A protein surface that mixes charged side chains, exposed backbone and an aromatic ring poses an awkward problem. A partner must cover the nonpolar parts while compensating the polar groups for the water they lose. Here an antibody Fv faced such a site on Group-specific protein.

Target sequence: MNFYIASGFQNKHLVRSVANELKHAGWHHTYDWTKNERAANEEQLREIGQAEQNAVKEADVFLLILDGGNGSHTEFGMAIALEKTIYVYHAGNPLQTTFYHLPEINIFEGDVAEFASYVINHVK

Starting antibody: VH: QVQLVQSGAEVKKPGESVKVSCKASGYILAAFVTHWVRQAPGQGLEWMGWIYLLEDEIQYNEKFKGRVTITADKSTSTAYMELSSLRSEDTAVYYCARLSDDSAYWGQGTTVTVSS VL: DIQMTQSPSSLSASVGDRVTITCKASQNVYNYLAWYQQKPGKAPKLLISSASSLQSGVPSRFSGSGSGTDFTLTISSLQPEDFATYFCQQNYSFPLTFGQGTKVEIK

All structures and effects on binding were computed, and none was tested by experiment. Antibody residues carry the prefix HC (heavy chain) or LC (light chain) and are numbered sequentially along each chain; residues without a prefix belong to the target. Each mutant was made from, and compared with, the best design so far, called the template.

## Mutant 1: HC D56G and LC Y30F

Both changes lay at the rim, where HC D56 grazed the target's N70 and LC Y30 grazed S17 and N20. Predicted binding was essentially unchanged, and the template stayed. The glycine made no steady contact, while the phenylalanine still brushed N20. Neither the carboxylate nor the hydroxyl seemed important.

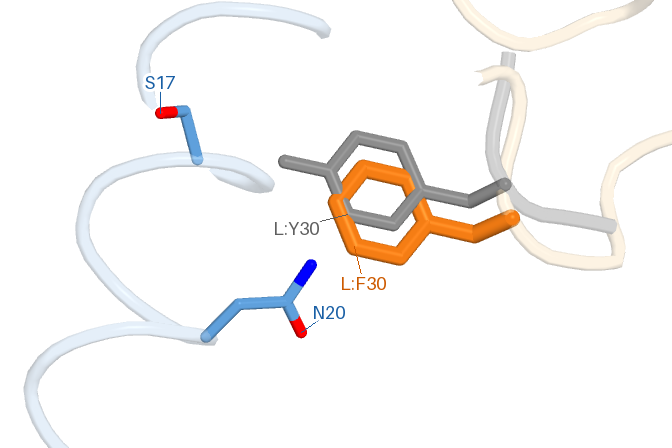
LC Y30F near S17 and N20, with the old side chain gray, the new one orange and target residues blue. These views use one predicted model apiece and draw its polar contacts as dashes; the text counts only contacts that most of the models share.

## Mutant 2: HC Y27H and HC F32M

In CDR-H1, HC Y27 just reached A40, and HC F32 lay against E37, R38 and A39. The mutant scored about level with the template and was set aside. The histidine rested on R38 and A40, but the methionine kept only R38, so a gain may have offset a loss.

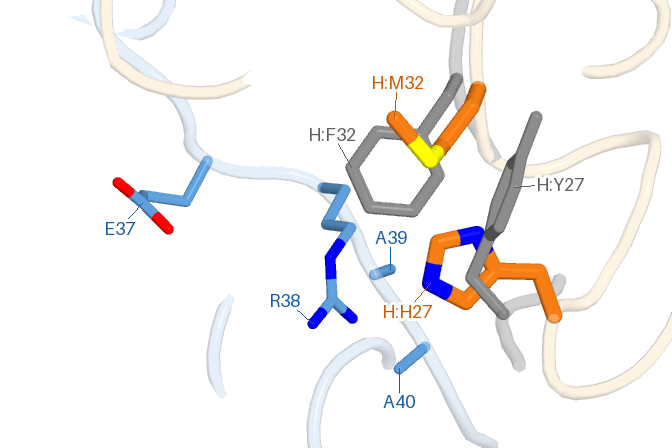
HC F32M and HC Y27H beside target residues E37 to A40.

## Mutant 3: HC F32H and HC V33L

HC F32 covered the E37–A39 loop with a nonpolar ring, and its neighbour HC V33 touched F9. Computed binding went up, and this mutant became the template.

The histidine stayed against R38 and A39 and hydrogen-bonded to the backbone of E37 and A39. The leucine still met F9, although LC F94 lost touch with that ring, and HC I28 gained a backbone hydrogen bond to A39. A polar ring plausibly suited the exposed peptide groups, but neither change was tested alone.

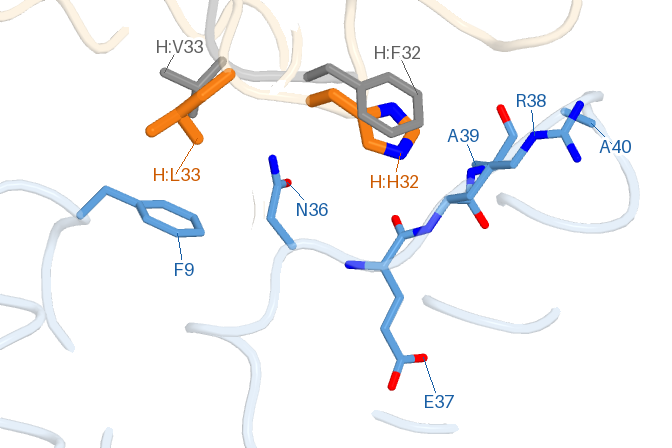
HC F32H and HC V33L with target residues F9 and N36 to A40.

## Mutant 4: HC D56S

HC D56, in CDR-H2, made only glancing contact with N70. Serine was predicted to be harmless but no better, and was not kept. It too skimmed N70, while HC H32 lost its hydrogen bond to E37. As with glycine earlier, the charge here appeared dispensable.

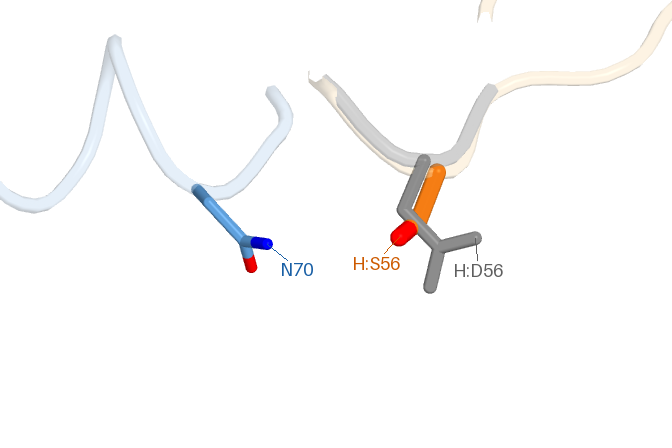
HC D56S near the target's N70.

## Mutant 5: LC Y32H

The ring of LC Y32, in CDR-L1, leaned on R16. With histidine, computed binding held roughly steady, leaving the template in place. The smaller ring also met R16, suggesting that either flat side chain could accommodate the arginine.

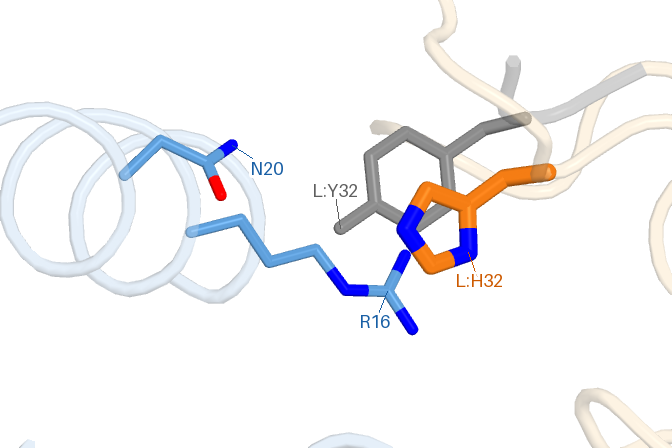
LC Y32H beside the target's R16 and N20.

## Mutant 6: HC Y27N and LC Y92P

HC Y27 brushed A39 and A40, while LC Y92, in CDR-L3, lay against H13 and hydrogen-bonded to its backbone. The modelled interface deteriorated sharply, and both changes were dropped.

The asparagine found no stable partner. The proline made a backbone hydrogen bond to H13 but no longer covered it. HC I28 also lost its hold on A39 and L45, and HC E57 on G8. Replacing an aromatic ring with a backbone-constraining proline may have unsettled the fit, though the asparagine could have contributed.

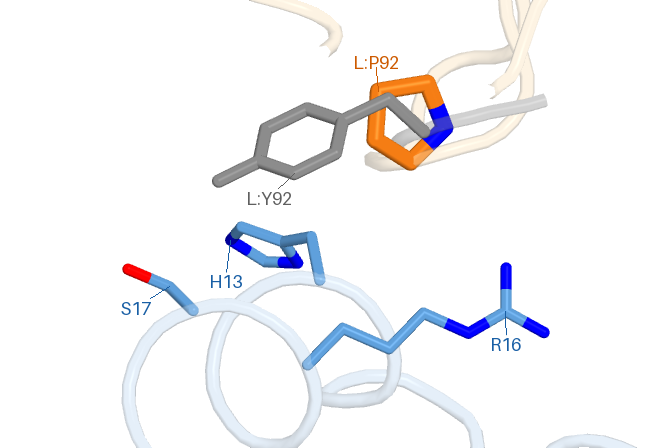
LC Y92P with the target's H13, R16 and S17.

## Mutant 7: HC R98N

HC R98, in CDR-H3, held its positive charge close to that of R38. With asparagine there, predicted binding was improved, and the change was carried forward.

The neutral amide lay against R38 and hydrogen-bonded to it. Contacts also formed between HC Y27 and R38, HC I28 and E42, and HC D101 and K35, although HC I28 left A40. The gain belonged to this single change, probably because it exchanged repulsion for a favourable polar contact.

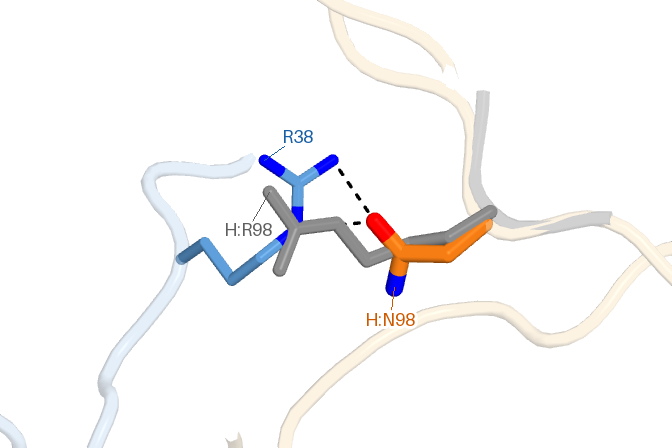
HC R98N beside the target's R38.

## Mutant 8: HC L99F

The next residue, HC L99, scarcely reached N36 and R38. Phenylalanine scored about the same and was not adopted. Its hydrogen bond to N36 came from the backbone, so the larger side chain apparently added little.

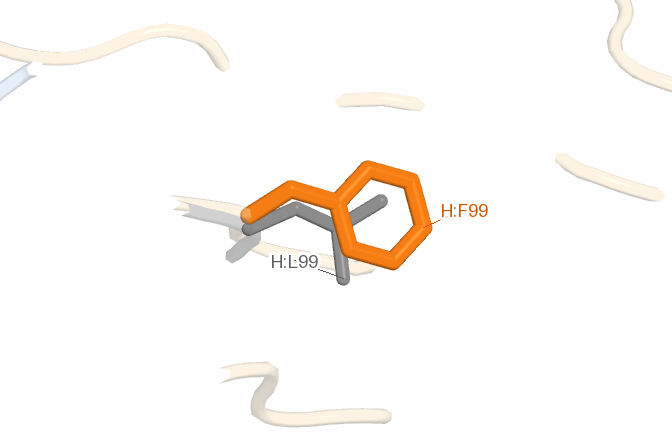
HC L99F, with no target residue close enough to be drawn.

## Mutant 9: HC N98R and LC S93D

HC N98 was hydrogen-bonded to R38, and LC S93 touched H13. Together the changes were predicted to be harmful, so the template stood.

The aspartate gained a hydrogen bond to H13, but the arginine again faced R38. HC Y27 and HC Y105 lost contact with R38, as did HC D101 with K35. Given mutant 7, renewed repulsion was the likelier cause.

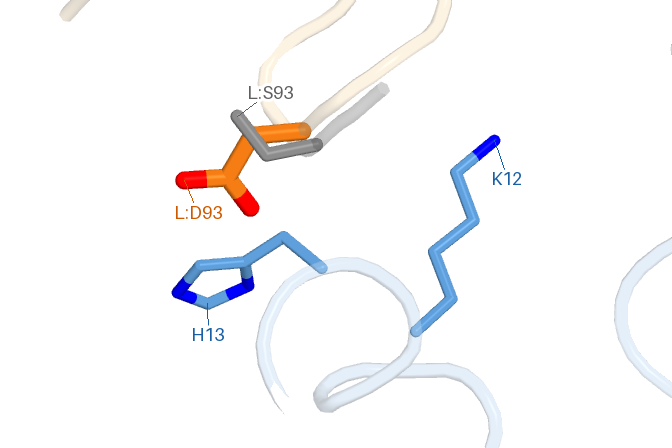
LC S93D near the target's K12 and H13.

## Mutant 10: HC L33I and HC L99Y

HC L33 touched F9 and hydrogen-bonded through its backbone to N36, while HC L99 skirted N36 and R38. Computed binding went down, and neither change was kept.

The isoleucine retained F9 but lost the bond to N36, which now paired with the tyrosine's backbone. Since phenylalanine at HC 99 had been tolerated, the cost may have come from isoleucine's branching near the backbone or from tyrosine's added hydroxyl.

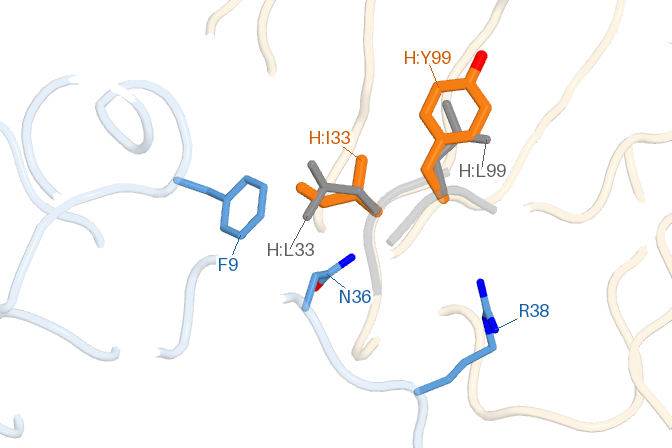
HC L33I and HC L99Y with the target's F9, N36 and R38.

## Mutant 11: LC S93M

The small, polar LC S93 sat against H13. Methionine left predicted binding much as it was and was not retained. The longer chain met only the same histidine, suggesting spare room with little to gain from filling it.

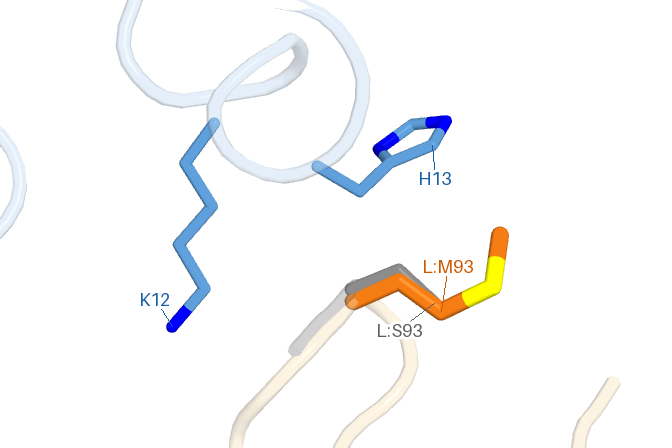
LC S93M near the target's K12 and H13.

## Mutant 12: HC Y105F

HC Y105, at the end of CDR-H3, flanked R38. Removing its hydroxyl was predicted to be neutral, and tyrosine stayed. Phenylalanine kept the contact, which therefore seemed to depend on the ring.

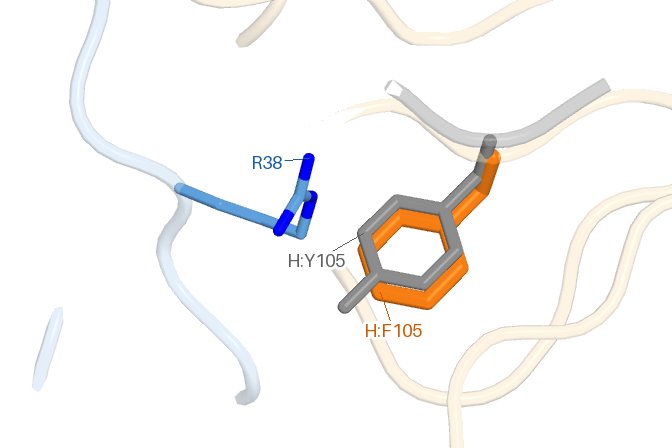
HC Y105F beside the target's R38.

## Mutant 13: HC I28L and LC Y92W

HC I28 nestled against N41, E42 and L45 and shared a backbone hydrogen bond with A39. LC Y92 covered H13 and R16 and bonded to the H13 backbone. This mutant scored on a par with the template and did not replace it.

Leucine reproduced the isoleucine's contacts. Tryptophan kept H13 and R16 but gave up the hydrogen bond, a loss its broader ring may have balanced.

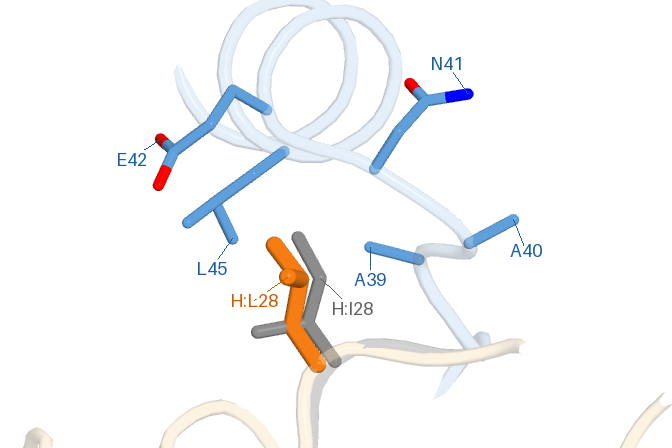
HC I28L with target residues A39 to E42 and L45.

## Mutant 14: HC Y52L and HC S100A

HC Y52, in CDR-H2, bordered F9, whereas HC S100 lay at the fringe of K35, N36 and R38. Computed binding hardly moved, and the template was retained.

Both new residues kept those contacts, although HC I28 slipped from E42 and L45, and HC D101 from K35. An aliphatic side chain could apparently stand in for the ring beside F9.

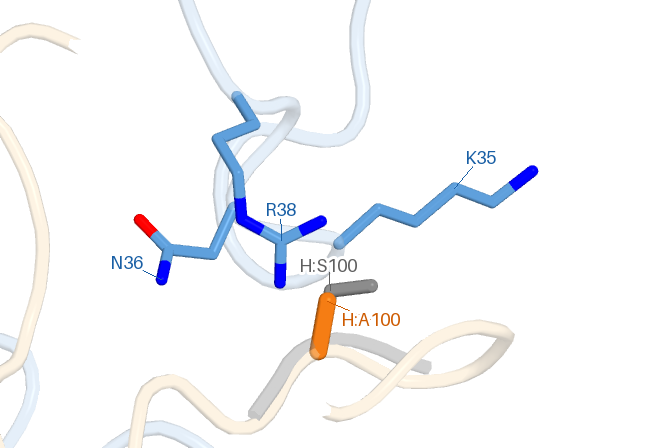
HC S100A near the target's K35, N36 and R38.

## Mutant 15: LC N91G and LC Y92W

LC N91 hydrogen-bonded to K12 and R16 through its backbone, while LC Y92 engaged H13 and R16. The mutant scored above the template and replaced it.

Glycine preserved the backbone bonds. Tryptophan lost the hydrogen bond to H13 but now spanned H13, R16 and S17; elsewhere HC D101 left K35. Because tryptophan had brought no gain alongside HC I28L, glycine may have given the large ring freedom to settle on this helix. Glycine was never tried alone, however, and might have helped independently.

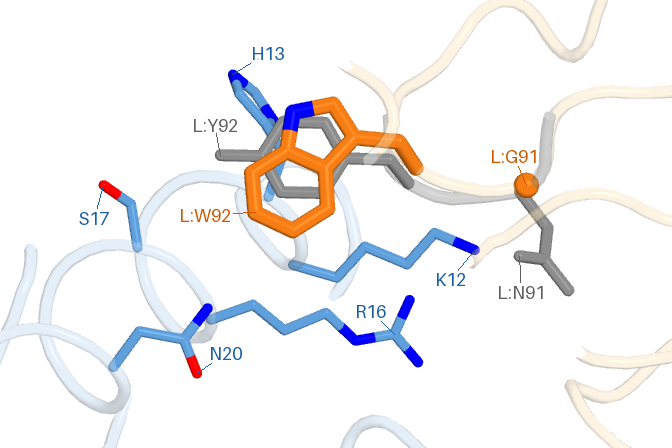
LC Y92W and LC N91G with the target's K12, H13, R16, S17 and N20.

## Mutant 16: HC Y52G and LC F94L

HC Y52 touched F9, and LC F94 lay across F9, Q10 and K12. Predicted binding was greatly reduced, and the changes were discarded.

The complex could not be modelled reliably, so the new contacts were unknown. Stripping nonpolar surface from around F9 was a plausible cause. Leucine had sufficed at HC 52, whereas glycine offered no side chain, but its effect could not be separated from that of LC F94L.

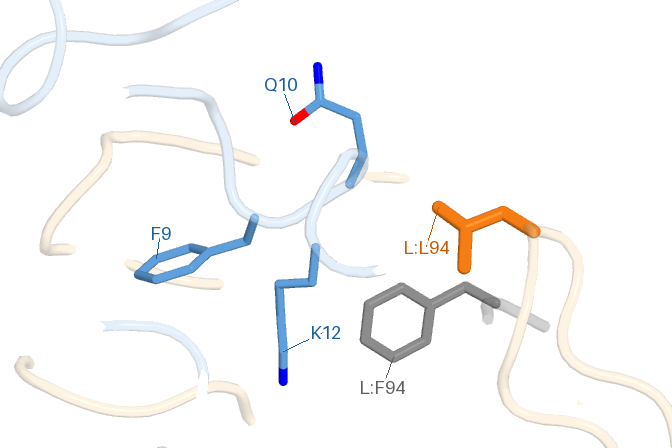
LC F94L with the target's F9, Q10 and K12.

## The resulting design

Mutant 15 was the best overall, carrying HC F32H, HC V33L, HC R98N, LC N91G and LC Y92W. Its computed binding was far above that of the starting antibody, and its interface was modelled with confidence.

Final antibody: VH: QVQLVQSGAEVKKPGESVKVSCKASGYILAAHLTHWVRQAPGQGLEWMGWIYLLEDEIQYNEKFKGRVTITADKSTSTAYMELSSLRSEDTAVYYCANLSDDSAYWGQGTTVTVSS VL: DIQMTQSPSSLSASVGDRVTITCKASQNVYNYLAWYQQKPGKAPKLLISSASSLQSGVPSRFSGSGSGTDFTLTISSLQPEDFATYFCQQGWSFPLTFGQGTKVEIK

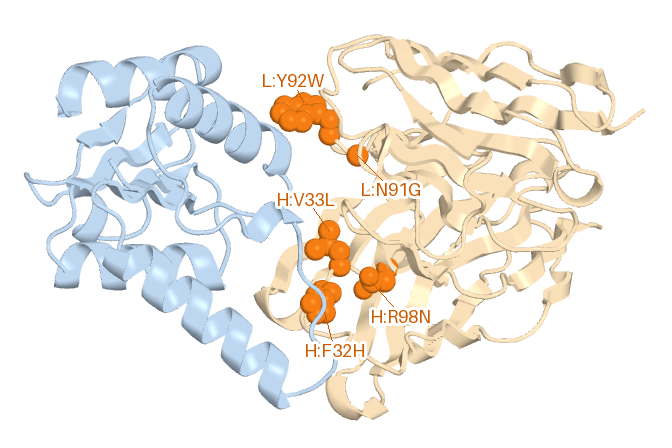
The whole final complex, with the target pale blue, the antibody pale orange and side chains that differ from the start as orange spheres.

## What the target asked of a binder

Along the N36–A39 loop, the predictions favoured neutral hydrogen-bonding partners. The clearest case was asparagine at HC 98, facing an R38 flanked by the rings of HC Y27 and HC Y105. Histidine at HC 32 was favoured together with leucine at HC 33, and either isoleucine or leucine at HC 28 reached L45.

Around F9, they favoured substantial nonpolar surfaces, supplied by HC L33, HC W50, HC Y52 and LC F94. On the K12–S17 helix, they favoured glycine at LC 91 paired with tryptophan at LC 92, while HC D101, never varied, formed a salt bridge with R16. Changes at HC 56, LC 30 and LC 93 offered little.

The predictions argued most directly against a positive charge beside R38. On the less certain evidence of paired changes, they also disfavoured proline at LC 92, isoleucine at HC 33 and shrinking the side chains that enclosed F9.